Scientist: The target is ribosomal protein S18-alanine N-acetyltransferase from Cyanophyceae: MSAETEPQTPELPQAQLLGPDQLEACLALDQASLAGLWTQEQWQQELSQSDRLCMGLLVDQHLIAVACGWLVVDELQISAVAVAPDQRRQGHGRHVLIALLQEAGRRGAASATLEVSPANTAATTLYERCGFSTQGIRRGYYRNGDDALIQWARLQDTEAVRIAAHS

The starting design is a helical minibinder: MSEELEKLFFEAKIPIRYVVDDPALQREEAEEVLEKAKAALKKASPRDREAYEKLLALLQIVIDNPGNPEIILEVYKKGREVYRDNR

A model of the two together, with the target as the first chain:
């Protein structure tokens, strides 16, 4: 008597839209990966408002990656992408970013934009592979005086649309 | 909308959204885009003229209210509405 096994290879963790029930997990990930980007009250707003999107990857009920943005009319302003430190370099940042772009597209986004340090090579490589390009530089953007690259993509030219077209 | 107008909407976004803590720089960069948009409007097709005029008005609000985050956010939202309605 055997067995249970389905013949399908399940996809590894599925990205999902996060709500307020994930507040503590988001705070923990923020502290570990983003050095406290947002307060608890700010996370509560990001998880509750209809024009704010937070996509997360959970493995065994642990939040291991998040991507958040603010949909302003037809443009997604990406405000956070984080992967748990012990889960990095496994494609989770790309996975959650693609999920965020796909959800924003379903809600009417035509483009996305973000700010990133030129020194953050892992993030800039990720965004460029997903279809973003640098469209500007803001001097002294960060509190430490570092400049930011302003990266932008038309959604239809991103990996999120190409992957959806193949599914 | 024309590719030139689309590019000007993107260029306007920089002084509107990404210059938060330097009102003088914000004003200067908005004035630069305003002048480009005025020049482009002289050669614009009739179908783009209303969108150009709306972009000019939005840039003028930034120029008149540099460094005011509530006004600047509203200008950004209005700019996205004009862009969406004319793309």
């Amino acid at each position: 008597m055997s067995a249970e096994t389905e013949p399908q290879t399940p996809e590894l963790p599925q990205a999902q839209l996060l709500g307020p029930d994930q507040l503590e997990a988001c705070l923990a990930l923020d502290q570990a990966s983003l050095a406290g980007l947002w307060t608890q009250e700010q996370w509560q707003q990001e998880l509750s408002q209809s024009d704010r999107l937070c996509m997360g990857l959970l493995v065994d009920q642990h939040l291991i990656a998040v991507a958040c943005g603010w949909l302003v009319v037809d443009e997604l302003q990406i405000s956070a992408v984080a992967v748990a430190p012990d889960q990095r370099r496994q494609g989770h940042g790309r996975h959650v970013l693609i999920a965020l772009l796909q959800e924003a597209g379903r809600r009417g986004a035509a483009s996305a934009t973000l700010e990133v340090s030129p020194a953050n090579t892992a993030a800039t490589t990720l965004y460029e592979r997903c279809g973003f390009s640098t469209q500007g530089i803001r001097r002294g953007y960060y509190r430490n005086g570092d400049d930011a690259l302003i990266q932008w993509a038309r959604l239809q030219d991103t990996e999120a649309v190409r992957i959806a077209a193949h599914s | 909308m024309s590719e030139e107008l689309e590019k000007l909407f993107f260029e306007a976004k920089i002084p509107i959204r990404y210059v938060v803590d330097d009102p003088a720089l914000q004003r200067e960069e908005a004035e630069e885009v305003l002048e480009k948009a005025k020049a482009a409007l002289k050669k614009a097709s009739p179908r783009d003229r209303e969108a150009y005029e709306k972009l000019l008005a939005l840039l003028q609000i930034v120029i008149d209210n540099p460094g005011n985050p509530e006004i600047i956010l509203e200008v950004y939202k209005k700019g996205r509405e004009v862009y969406r309605d004319n793309r």

How does it sit?

Colleague: Its fourth helix lies across target residues W70 to Q77, with binder R80 pairing with the acidic D74 and E75. Elsewhere, binder F10 meets target Q135 and W152, K13 pairs with E75, and Y18 and E29 reach R138. All structures and outcomes here are computed predictions, untested by experiment.

Scientist: The first trial swaps R to K at position 80. Besides its salt bridges, the arginine rests against target V73. What happens?

Colleague: The swap is predicted to weaken binding. Lysine keeps the E75 bridge but loses D74, probably because its smaller charged group cannot span both acids.

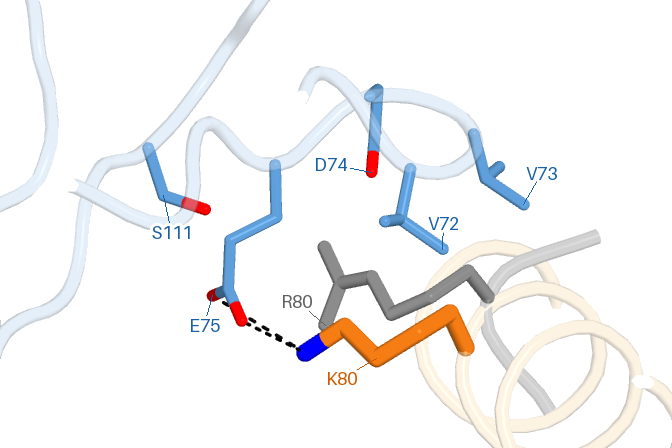
R to K at position 80 near target D74 and E75, with the old side chain gray, the new orange and target residues blue. In every panel, a dashed line is a polar contact in that particular model; only those that persist from model to model count as bonds in the text.

Scientist: What about Y to H at position 18? This loop tyrosine hydrogen-bonds to target T113 and E115 and touches R138 and I150.

Colleague: It scores about level with the start, which stays. Histidine gives up those contacts for target W70, so they seem replaceable.

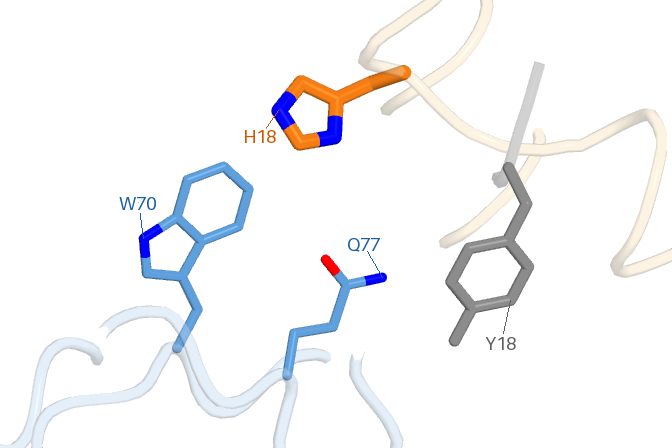
Y to H at position 18 near target W70 and Q77, with the old binder overlaid on the new pose.

Scientist: And R to E at position 17, where arginine hydrogen-bonds to target Q77?

Colleague: Predicted binding hardly changes, so arginine stays. Glutamate sits near the like-charged target E75, while binder V20 gains contact with R138, perhaps compensating.

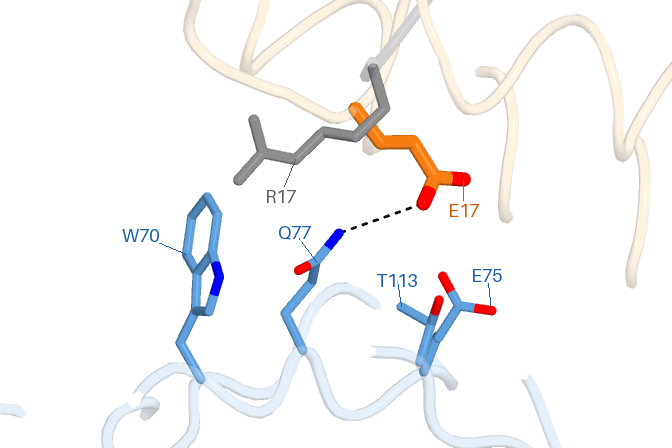
R to E at position 17 near target E75 and Q77.

Scientist: Next is E to Q at position 29, in the second helix. The glutamate forms a salt bridge with target R138.

Colleague: That variant scores below the start. Glutamine still hydrogen-bonds to R138, which suggests the charge itself helps in this pose.

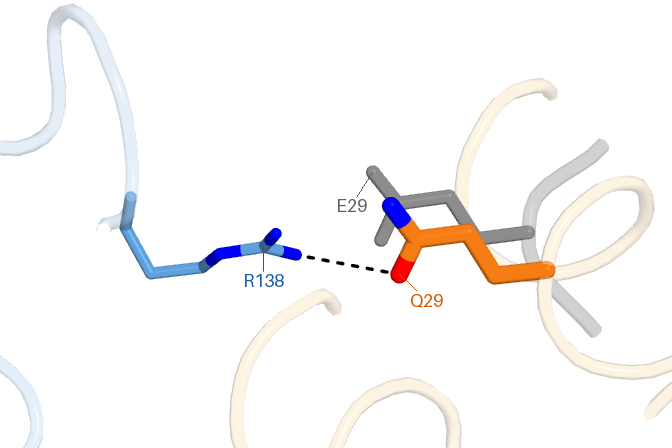
E to Q at position 29 beside target R138.

Scientist: How about Y to L at position 18, replacing the tyrosine that reaches target T113, E115, R138 and I150?

Colleague: This is predicted to bind more tightly and becomes the best design so far. Leucine settles against target W70 and the pose shifts. Binder K77 gains V72, R17 moves from Q77 to R138, and E29 loses its bridge. Histidine also reached W70, so leucine's advantage may be its fully nonpolar surface.

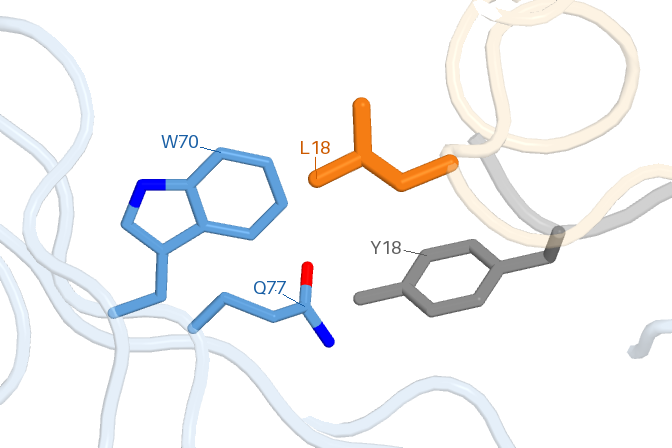
Y to L at position 18 near target W70 and Q77, with the old binder overlaid on the new pose.

Scientist: Now K to D at position 13 with R to E at position 80. Both old residues pair with target E75; K13 also makes a backbone hydrogen bond to R138, and R80 pairs with D74.

Colleague: Together they are predicted to weaken binding greatly, leaving no reliable placement for the binder. Acids facing an acidic patch probably repel it, though the swaps' effects cannot be separated.

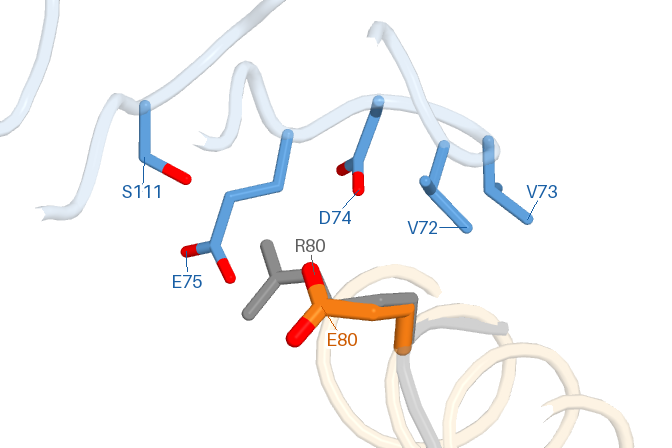
R to E at position 80 near target D74 and E75, overlaid on the earlier pose.

Scientist: Another trial combines F to W at position 10 and L to D at position 25. F10 lies against target W152, and L25 grazes R139.

Colleague: The pair scores below the best design so far. Tryptophan touches both Q135 and W152, while aspartate finds no lasting partner. These contacts don't explain the drop, and either swap could be responsible.

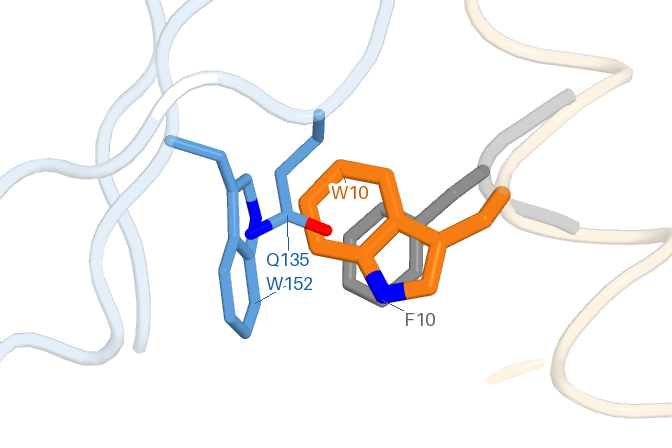
F to W at position 10 beside target Q135 and W152.

Scientist: What of K to F at position 77? The binder's lysine leans on target V72 and V73.

Colleague: It is predicted to bind far more weakly, and its position on the target becomes uncertain. A rigid ring may not fit where a flexible chain does.

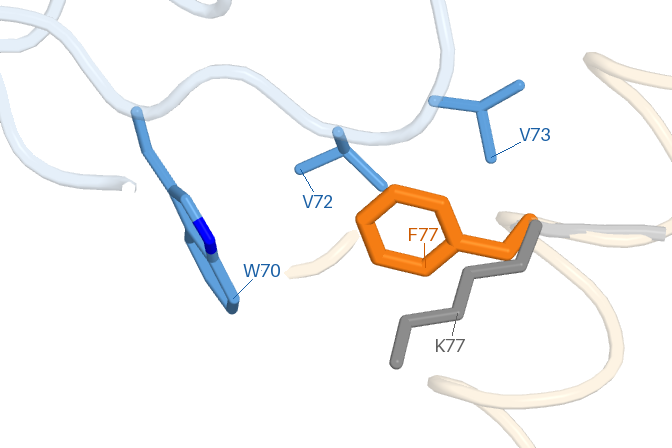
K to F at position 77 near target V72 and V73, overlaid on the earlier pose.

Scientist: And R to W at position 80, replacing the arginine against target V73, D74 and E75?

Colleague: That scores far below the best design so far, with no dependable pose. Tryptophan cannot form the salt bridges and may be too bulky here.

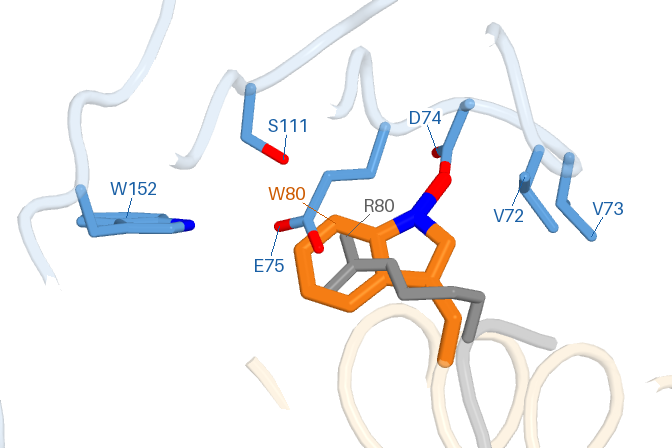
R to W at position 80 near target V72 through E75.

Scientist: What about R to L at position 80, replacing that same bridging arginine?

Colleague: Leucine is predicted to strengthen binding and is carried forward. It keeps contact with target V73 and E75 and adds V72. A compact hydrophobic fit apparently outweighs the bridges, whereas lysine loses one without gaining V72, and tryptophan is probably oversized.

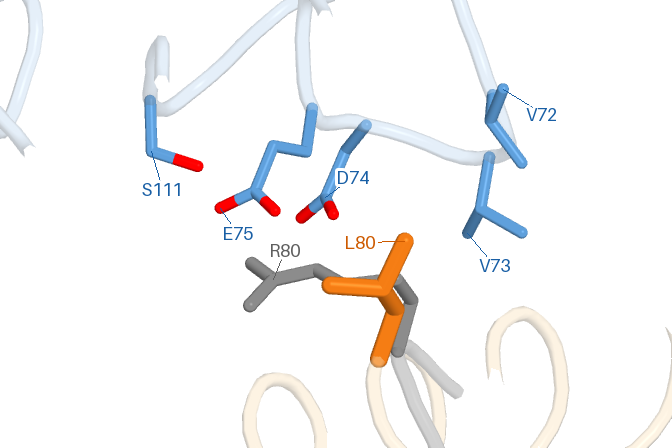
R to L at position 80 near target V72, V73 and E75.

Scientist: Next come I to L at position 72 and Y to F at position 76. Binder I72 has no lasting target contact; Y76 touches target V72 and hydrogen-bonds to E75 and Q77.

Colleague: This pair scores above the best design so far, and both are kept. Phenylalanine rests against V72 and Q77 without hydrogen bonds, while L72 stays off the interface. The hydroxyl may not repay the cost of shedding water, but neither swap is isolated.

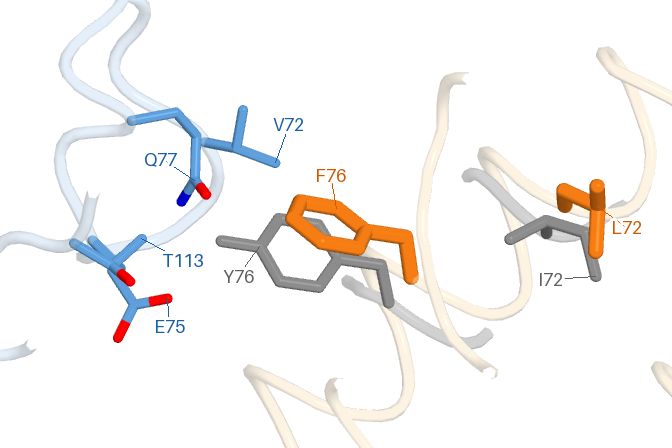
Y to F at position 76 and I to L at position 72, with target V72, E75 and Q77.

Scientist: How does R to F at position 84 fare? The arginine lies along target V73 and D74.

Colleague: Predicted binding is much weaker, and no trustworthy arrangement emerges. This acidic loop probably suits a flexible, positive side chain better than a ring.

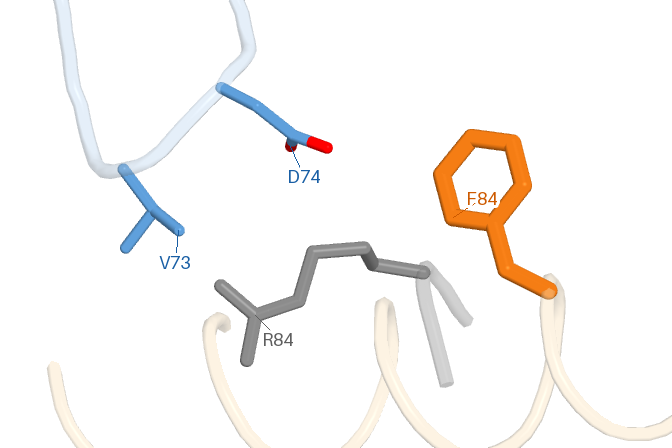
R to F at position 84 beside target V73 and D74.

Scientist: Now L to I at position 59 with F to Y at position 76. L59, in the third helix, has no steady target partner; F76 touches target V72 and Q77.

Colleague: The variant scores far below the best design so far. Tyrosine regains its hydrogen bonds, but the pose shifts, costing K13 its backbone bond to R138 and R84 its D74 contact. That again hints at a preference for phenylalanine, although I59, still away from the target, could disturb the fold.

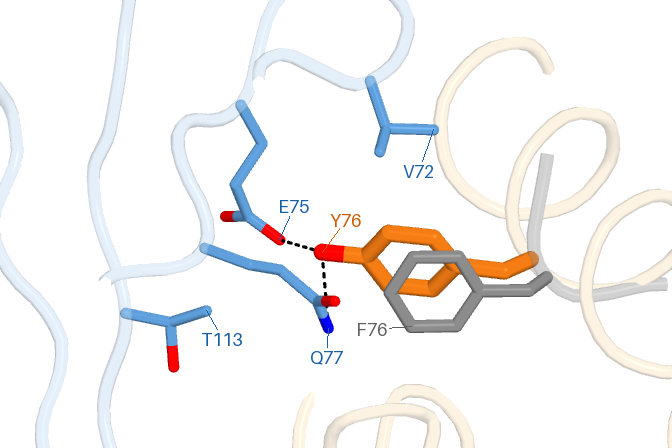
F to Y at position 76 near target V72, E75 and Q77.

Scientist: And E to I at position 81, where glutamate touches target V73?

Colleague: Binding is predicted to stay about the same, so glutamate remains. Isoleucine also touches V73, and its extra hydrophobicity seems to add little.

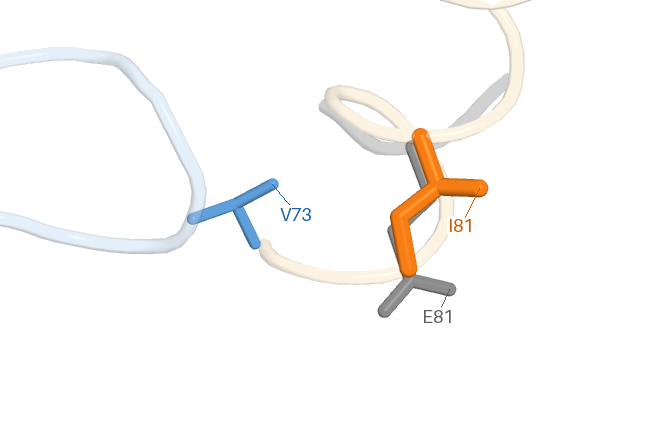
E to I at position 81 beside target V73.

Scientist: What about G to Y at position 79? The glycine makes no lasting target contact.

Colleague: It scores about the same and is not kept. Tyrosine doesn't engage the target either, which likely explains the tie.

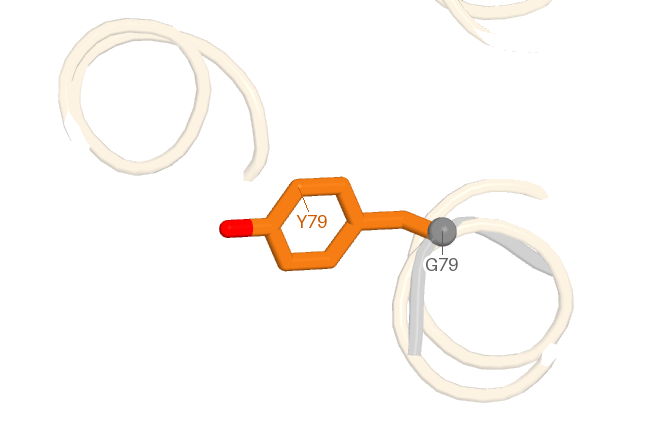
G to Y at position 79, with no target residue close enough to draw.

Scientist: Which design is best overall?

Colleague: The one carrying L18, L72, F76 and L80: MSEELEKLFFEAKIPIRLVVDDPALQREEAEEVLEKAKAALKKASPRDREAYEKLLALLQIVIDNPGNPEILLEVFKKGLEVYRDNR

It is predicted to bind far more tightly than the start, with a confidently modelled interface.

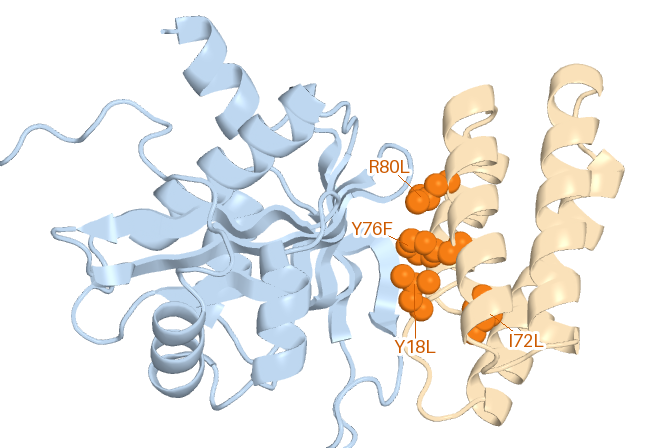
The final complex, with the target pale blue, the binder pale orange and changed side chains as orange spheres.

Scientist: So what does this target want?

Colleague: The predictions favor a hydrophobic center with well-fitted side chains: binder L18 and L73 against target W70, L80 against V72 and V73, and probably phenylalanine at 76 against V72 and Q77. F10 covers Q135 and W152. Around these, they favor long, positive residues: K13 pairing with E75, K77 along V72, and R84 beside D74. They disfavor phenylalanine at 77 or 84, tryptophan or lysine at 80, and acids at 13 and 80 together. Fit appears to matter more here than preserving every hydrogen bond or salt bridge.